Mutations in a minibinder against a phage integrase

The target was a partial phage integrase from Parasynechococcus marenigrum.

Target sequence: MRKSGVVRMPQTSLNDSQVRALQAGPKRSTHALGNSLLLVVEPALKGGSKRFVGRYRFPPGRSGKQKEYSLGVYGRGHGQLTLKEARDTWTKIRAWGLDSGEDLHVYKQSVLPA

Starting binder sequence: QEEEEEELEERMRRARNEVFRERFAEEMRRRGRESFSRDELLDLFVEGFRRFAGSAEARRAMAAAAAQ

All structures and outcomes here came from computation, so every verdict on binding is a prediction rather than a measurement.

1. R38I was predicted to impair binding relative to the starting binder, which served as the first reference. In the binder's second helix, Arg38 had formed a salt bridge with target Glu85, hydrogen-bonded to the Gly79 backbone and rested against Leu81. The mutant could not be placed reliably. A branched hydrocarbon may have been a poor fit beside these polar groups.

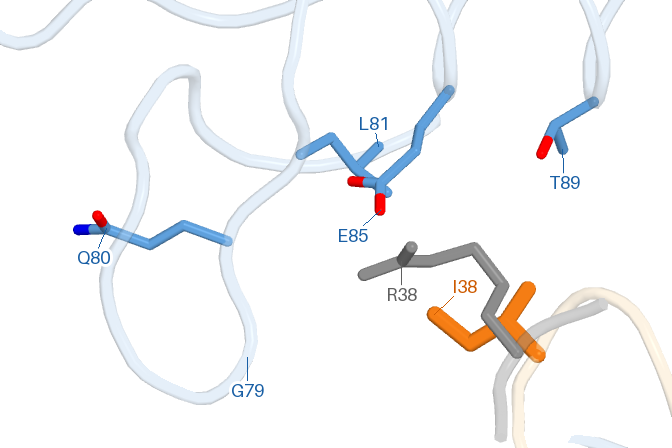
R38I near target Gly79, Leu81 and Glu85, with the old side chain in gray, the new one in orange and target residues in blue. The close-ups each come from a single predicted structure, whose polar contacts are dashed; the text counts only contacts that most of the models share.

2. F45M came out far behind in the prediction. Phe45, also in the second helix, had nestled against target Trp96, Val106, Tyr107 and Ser110, and with methionine the binding arrangement became uncertain. Methionine is hydrophobic, but its flexible chain probably could not replace a broad, rigid ring on this partly aromatic surface.

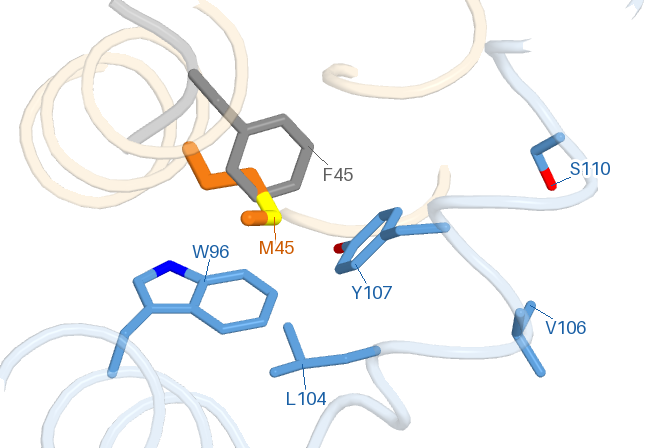
F45M with target Trp96, Val106, Tyr107 and Ser110.

3. R16L and F45V together were predicted to impair binding severely. They removed a salt bridge from Arg16, in the binder's first helix, to target Glu102, along with the ring that lay against Trp96 and Tyr107. No dependable complex emerged, and this design alone could not apportion the loss.

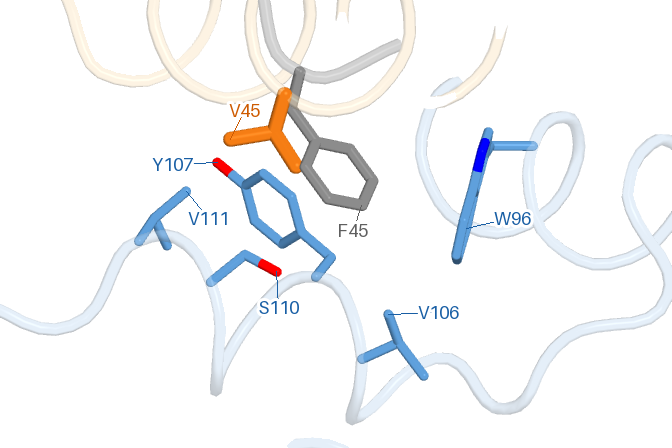
F45V near target Trp96 and Tyr107, with the variant laid onto the earlier design's pose.

4. F45V alone also fell far behind in the prediction, again without a trustworthy placement. It was therefore sufficient for a large loss even with Arg16 intact. Valine was presumably too short to cover the target surface from Trp96 to Ser110, and it is a weak helix former besides.

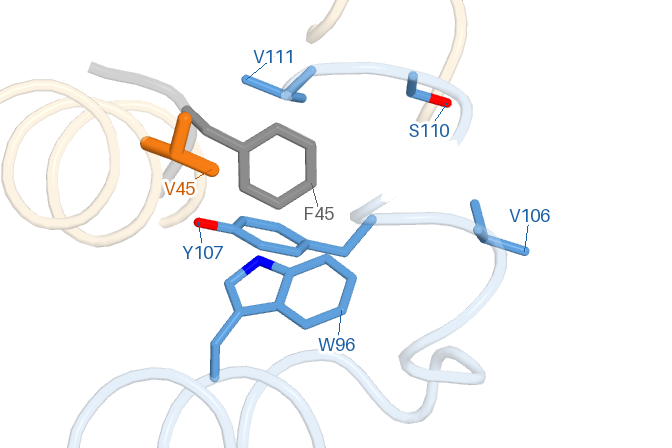
F45V with target Trp96, Val106, Tyr107 and Ser110.

5. A25R was predicted to improve binding. Ala25, in the first helix, had made no consistent contact, whereas arginine reached the backbone of target Gln109 and Leu112, where a helix gives way to a loop. Helix ends often leave carbonyl oxygens available, and arginine's long reach and hydrogen-bond donors likely suited that setting. This design became the reference.

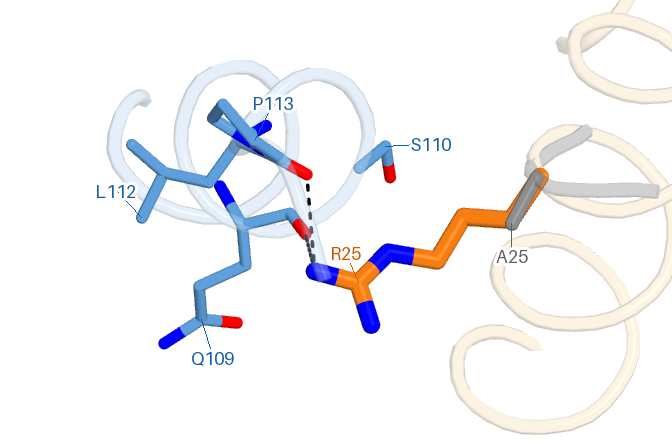
A25R with target Gln109, Ser110, Leu112 and Pro113.

6. R33W came out ahead in the prediction. Arg33, in a binder loop, had both touched target Val111 and hydrogen-bonded to its backbone. Tryptophan kept only the packing, and binder Phe24 lost touch with target Ser110. The contacts did not explain the gain, although a large ring might cover valine's nonpolar surface better. The new reference carried A25R and R33W.

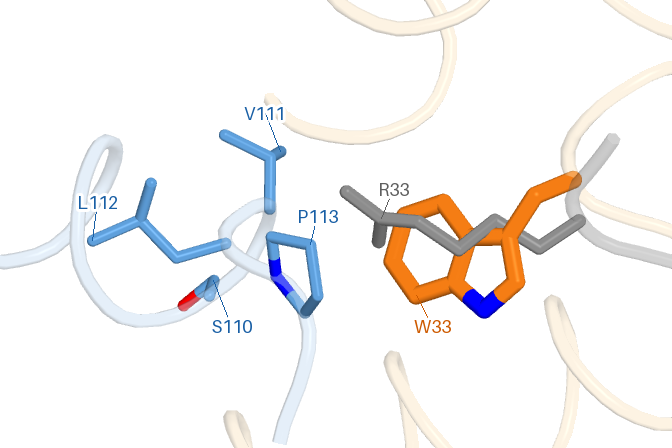
R33W with target Ser110, Val111, Leu112 and Pro113.

7. With F45L, the prediction was for heavily impaired binding. The phenylalanine had still been seated against target Trp96, Val106, Tyr107 and Ser110, while the leucine version had no well-defined position. Leucine is both hydrophobic and comfortable in helices, so the result suggested that the ring's size and flat shape mattered.

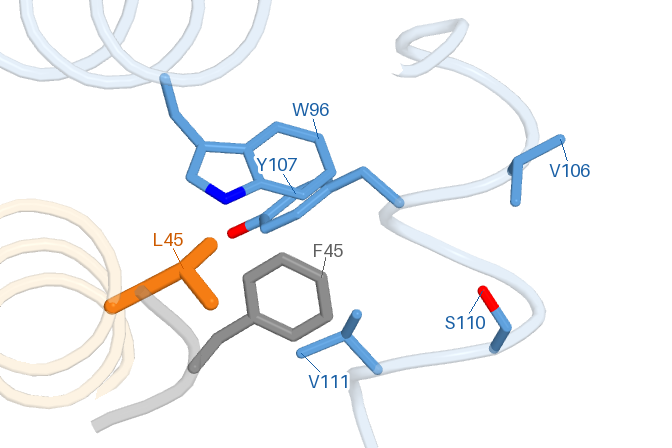
F45L with target Trp96, Val106, Tyr107 and Ser110.

8. The pair R21N and F49H finished far behind the reference in the prediction. In the first helix, Arg21 had lain along target Gln109 and Ser110, and the shorter asparagine reached only Ser110. In the second, His49 kept the contacts of Phe49 with target Trp96 and Glu102, but offered a smaller, more polar ring. Either change could have weakened the packing.

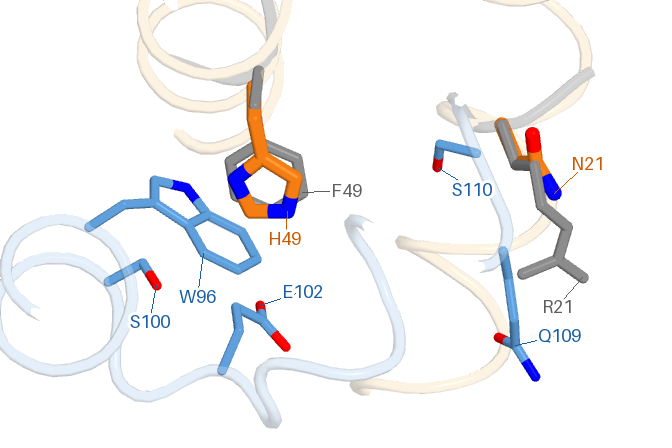
R21N and F49H with target Trp96, Glu102, Gln109 and Ser110.

9. Combining R25K with F49T was predicted to impair binding greatly. Arg25 had hydrogen-bonded to the backbone of target Gln109, Ser110 and Leu112; lysine kept only the Gln109 bond, though it still touched Ser110. Thr49 contacted and hydrogen-bonded to target Trp96 but no longer reached Glu102. Elsewhere, binder Arg21 replaced Arg16 in the salt bridge to Glu102, and Phe45 lost target Val106. Thinner backbone bonding and the missing ring were both plausible causes.

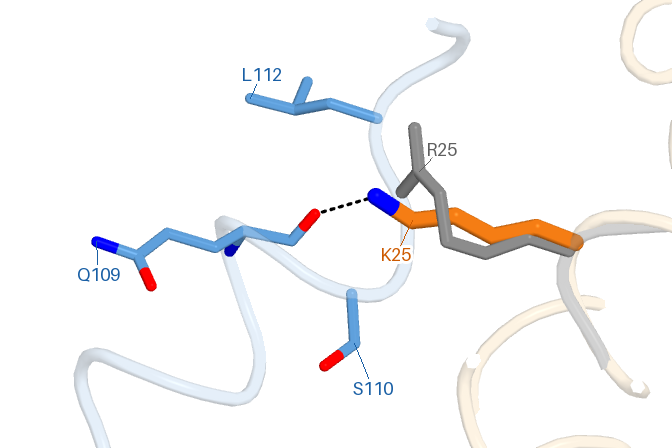
R25K near target Gln109, Ser110 and Leu112, with the old binder laid onto the new pose.

10. R13F left predicted binding about the same, so the reference stayed. Arg13, in the first helix, had a salt bridge to target Glu102, while phenylalanine found no lasting partner. Binder Arg16 lost its bridge too, but Arg21 formed one, and Asn17 gained contact with Glu102 and a hydrogen bond to the target's Ser100 backbone. These new interactions may have compensated.

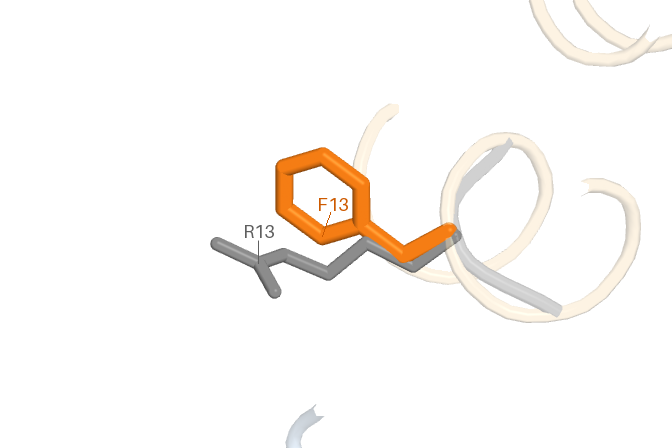
R13F with the old binder laid onto the new pose and no target residue close enough to be drawn.

11. F45I landed far behind in the prediction. In place of the ring's contacts with target Trp96, Val106, Tyr107 and Ser110, there was no credible docked arrangement. Isoleucine thus behaved like methionine, valine and leucine, strengthening the inference that hydrophobicity alone was insufficient here.

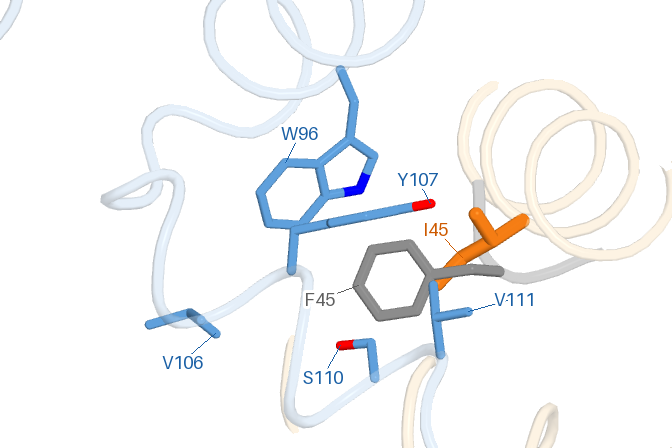
F45I with target Trp96, Val106, Tyr107 and Ser110.

12. R16M was predicted to impair binding sharply. Methionine gave up the salt bridge to target Glu102 and made no regular contact of its own. The binder shifted, with Phe45 leaving target Val106 and Phe49 leaving Glu102, although Arg21 and Asn17 picked up polar contacts. Design 10 had lost the same bridge without an overall penalty, so its absence could not be the whole explanation.

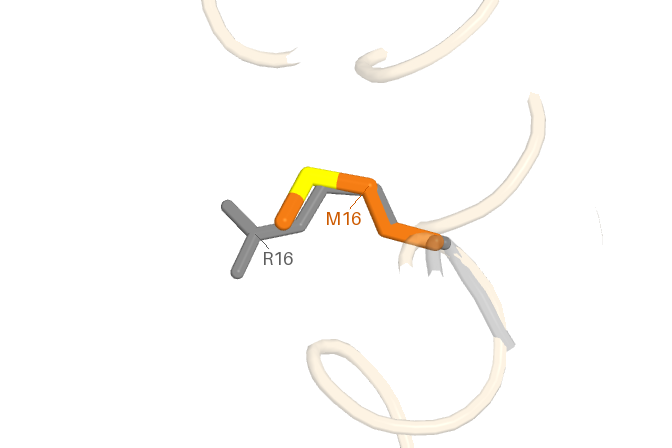
R16M with the old binder laid onto the new pose and no target residue near enough to be drawn.

13. R38I, now made in the reference carrying Arg25 and Trp33, came out far behind in the prediction. Arg38 had been touching target Leu81 and pairing with Glu85, and isoleucine again left the binder's placement unresolved. The mutations adopted since design 1 had not made this branched, nonpolar residue acceptable.

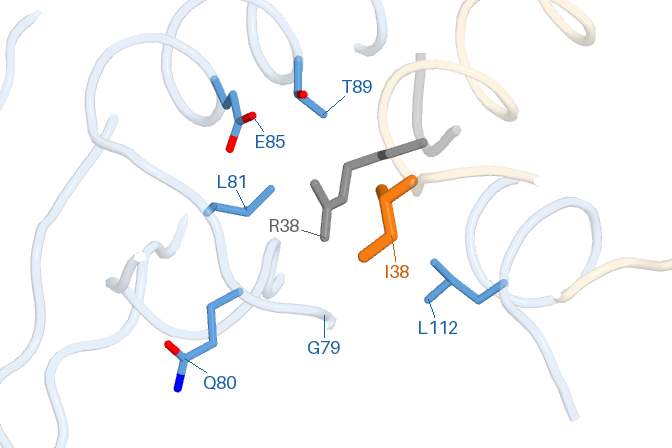
R38I with target Gly79, Leu81, Glu85 and Thr89.

14. For N17H, the prediction showed strongly impaired binding. Asn17, in the first helix, had hydrogen-bonded to target Glu102 and sat against Val106. Histidine kept only the Val106 contact. Although it can donate hydrogen bonds, its bulkier ring apparently could not reproduce the geometry of the small amide.

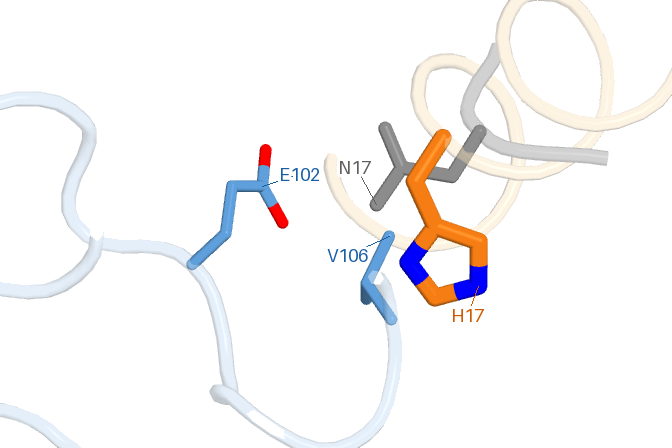
N17H with target Glu102 and Val106.

15. N17T plus R21F ended far behind in the prediction. Thr17 preserved a hydrogen bond to target Glu102 but lost Val106, and Phe21 lay against target Trp96, Val106 and Ser110, where arginine had met Gln109 and Ser110. Meanwhile, binder Phe45 lost Val106, Arg25 lost its Leu112 bond, Arg16 lost its salt bridge, and Asp39 approached the like-charged target Glu85. The new ring may have disturbed existing contacts, but neither mutation was tested alone.

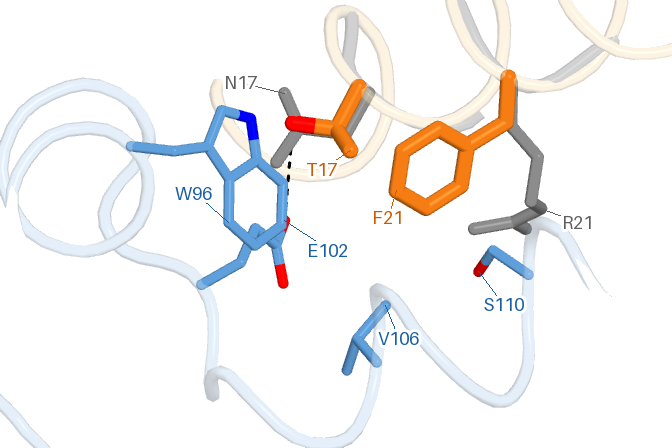
N17T and R21F near target Trp96, Glu102, Val106 and Ser110, with the old binder laid onto the new pose.

16. N17G was predicted to impair binding, though less than histidine had. Glycine only grazed target Glu102 and Val106, giving up asparagine's hydrogen bond and packing, and it may also have loosened the helix. Binder Arg16 gained a hydrogen bond to the target's Ser100 backbone, which perhaps softened the loss.

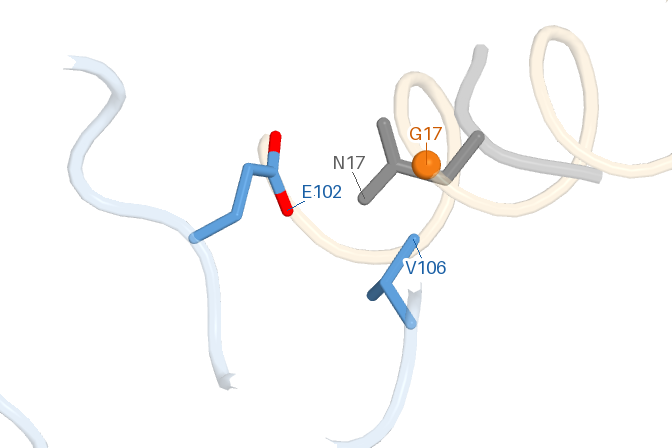
N17G with target Glu102 and Val106.

17. Together, R25W and R38K trailed far behind in the prediction, and the complex could not be modelled with confidence. Tryptophan lacked the array of donors with which Arg25 had bonded to the backbone of target Gln109, Ser110 and Leu112. Lysine kept the charge of Arg38, which had paired with target Glu85, but changed its shape. Their separate effects remained unknown.

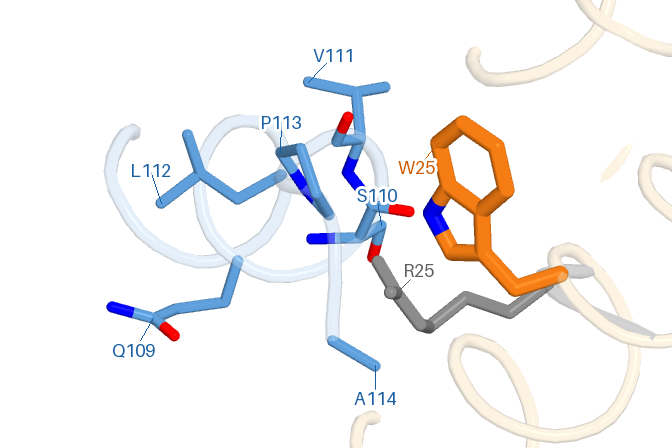
R25W near target Gln109, Ser110 and Leu112, with the variant laid onto the earlier design's pose.

18. L41M came out level with the reference in the prediction and was not kept. Both leucine and methionine, in the second helix, leaned on target Val111, and binder Phe24 regained its contact with target Ser110. This spot seemed to accept either of these similarly sized hydrophobic side chains.

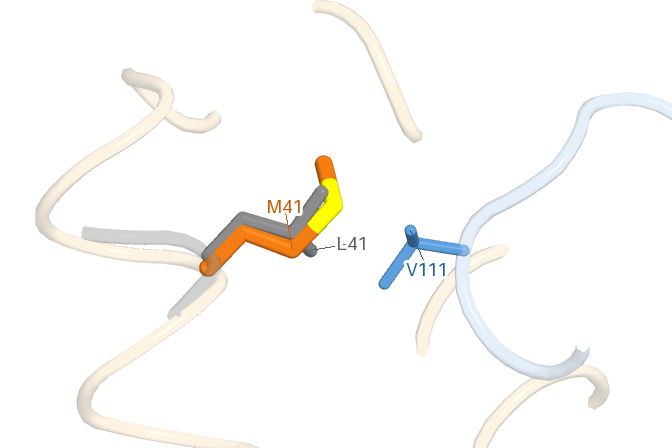
L41M with target Val111.

19. R38S with D39Q was predicted to improve binding, and both were kept. Serine gave up the contacts of Arg38 with target Leu81 and Glu85, only brushing Tyr107. Next door, Gln39 exchanged aspartate's salt bridge to target Lys92 for a hydrogen bond to Thr89. Binder Asn17 gained the Ser100 backbone bond and Arg21 moved from Gln109 to Val106, while Arg16 lost its bridge and Phe45 lost Val106. Removing the acid near Glu85 may have made Arg38 dispensable, but neither mutation could be credited separately.

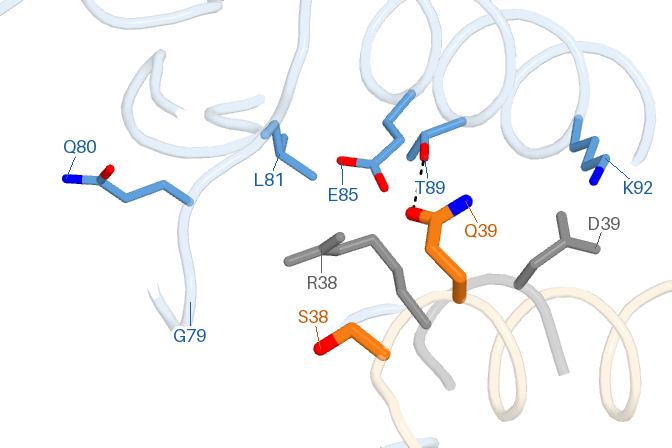
R38S and D39Q with target Leu81, Glu85, Thr89 and Lys92.

Design 19 was the best overall. It carried A25R, R33W, R38S and D39Q, came out far ahead of the starting binder in the prediction, and had a confidently modelled interface.

Final binder sequence: QEEEEEELEERMRRARNEVFRERFREEMRRRGWESFSSQELLDLFVEGFRRFAGSAEARRAMAAAAAQ

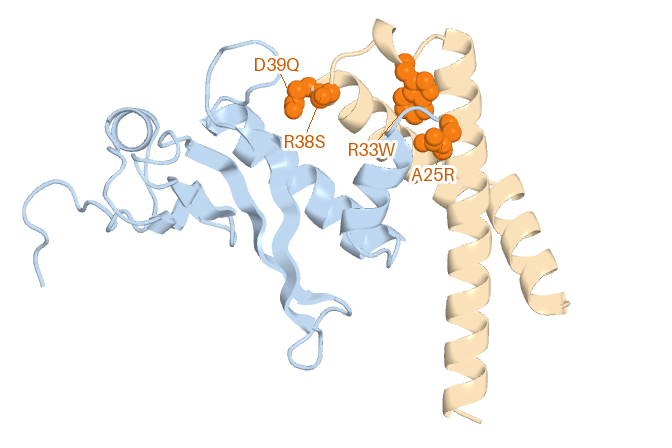
The whole final complex, with the target in pale blue, the binder in pale orange and side chains that differ from the start as orange spheres.

The predictions favored a hydrophobic center on the binder's second helix. Phe45 lay against target Trp96, Tyr107 and Ser110, and every nonaromatic replacement tried was heavily penalized. Phe49 covered target Trp96, Asp99 and Ser100, though its replacements were tested only in pairs. Leu42, never mutated, met target Thr89, Lys92, Ile93 and Tyr107.

Around that center, the predictions favored arginine at binder position 25 for the backbone of target Gln109, Ser110 and Leu112, and tryptophan at 33, which ended up against target Val111, Leu112 and Pro113. They preferred a small amide at 17 for target Glu102 and the Ser100 backbone. Arg21 was retained beside target Val106 and Ser110, as was Arg16, whose importance the final contacts did not explain. Near target Thr89, the neutral, polar pair Ser38 and Gln39 was favored, with binder Asp43 still paired to target Lys92.

The choices to avoid, as far as the predictions went, were aliphatic residues or methionine at 45, histidine or glycine at 17, methionine at 16 and isoleucine at 38. Preserving every salt bridge was not required, since the best design had given up several.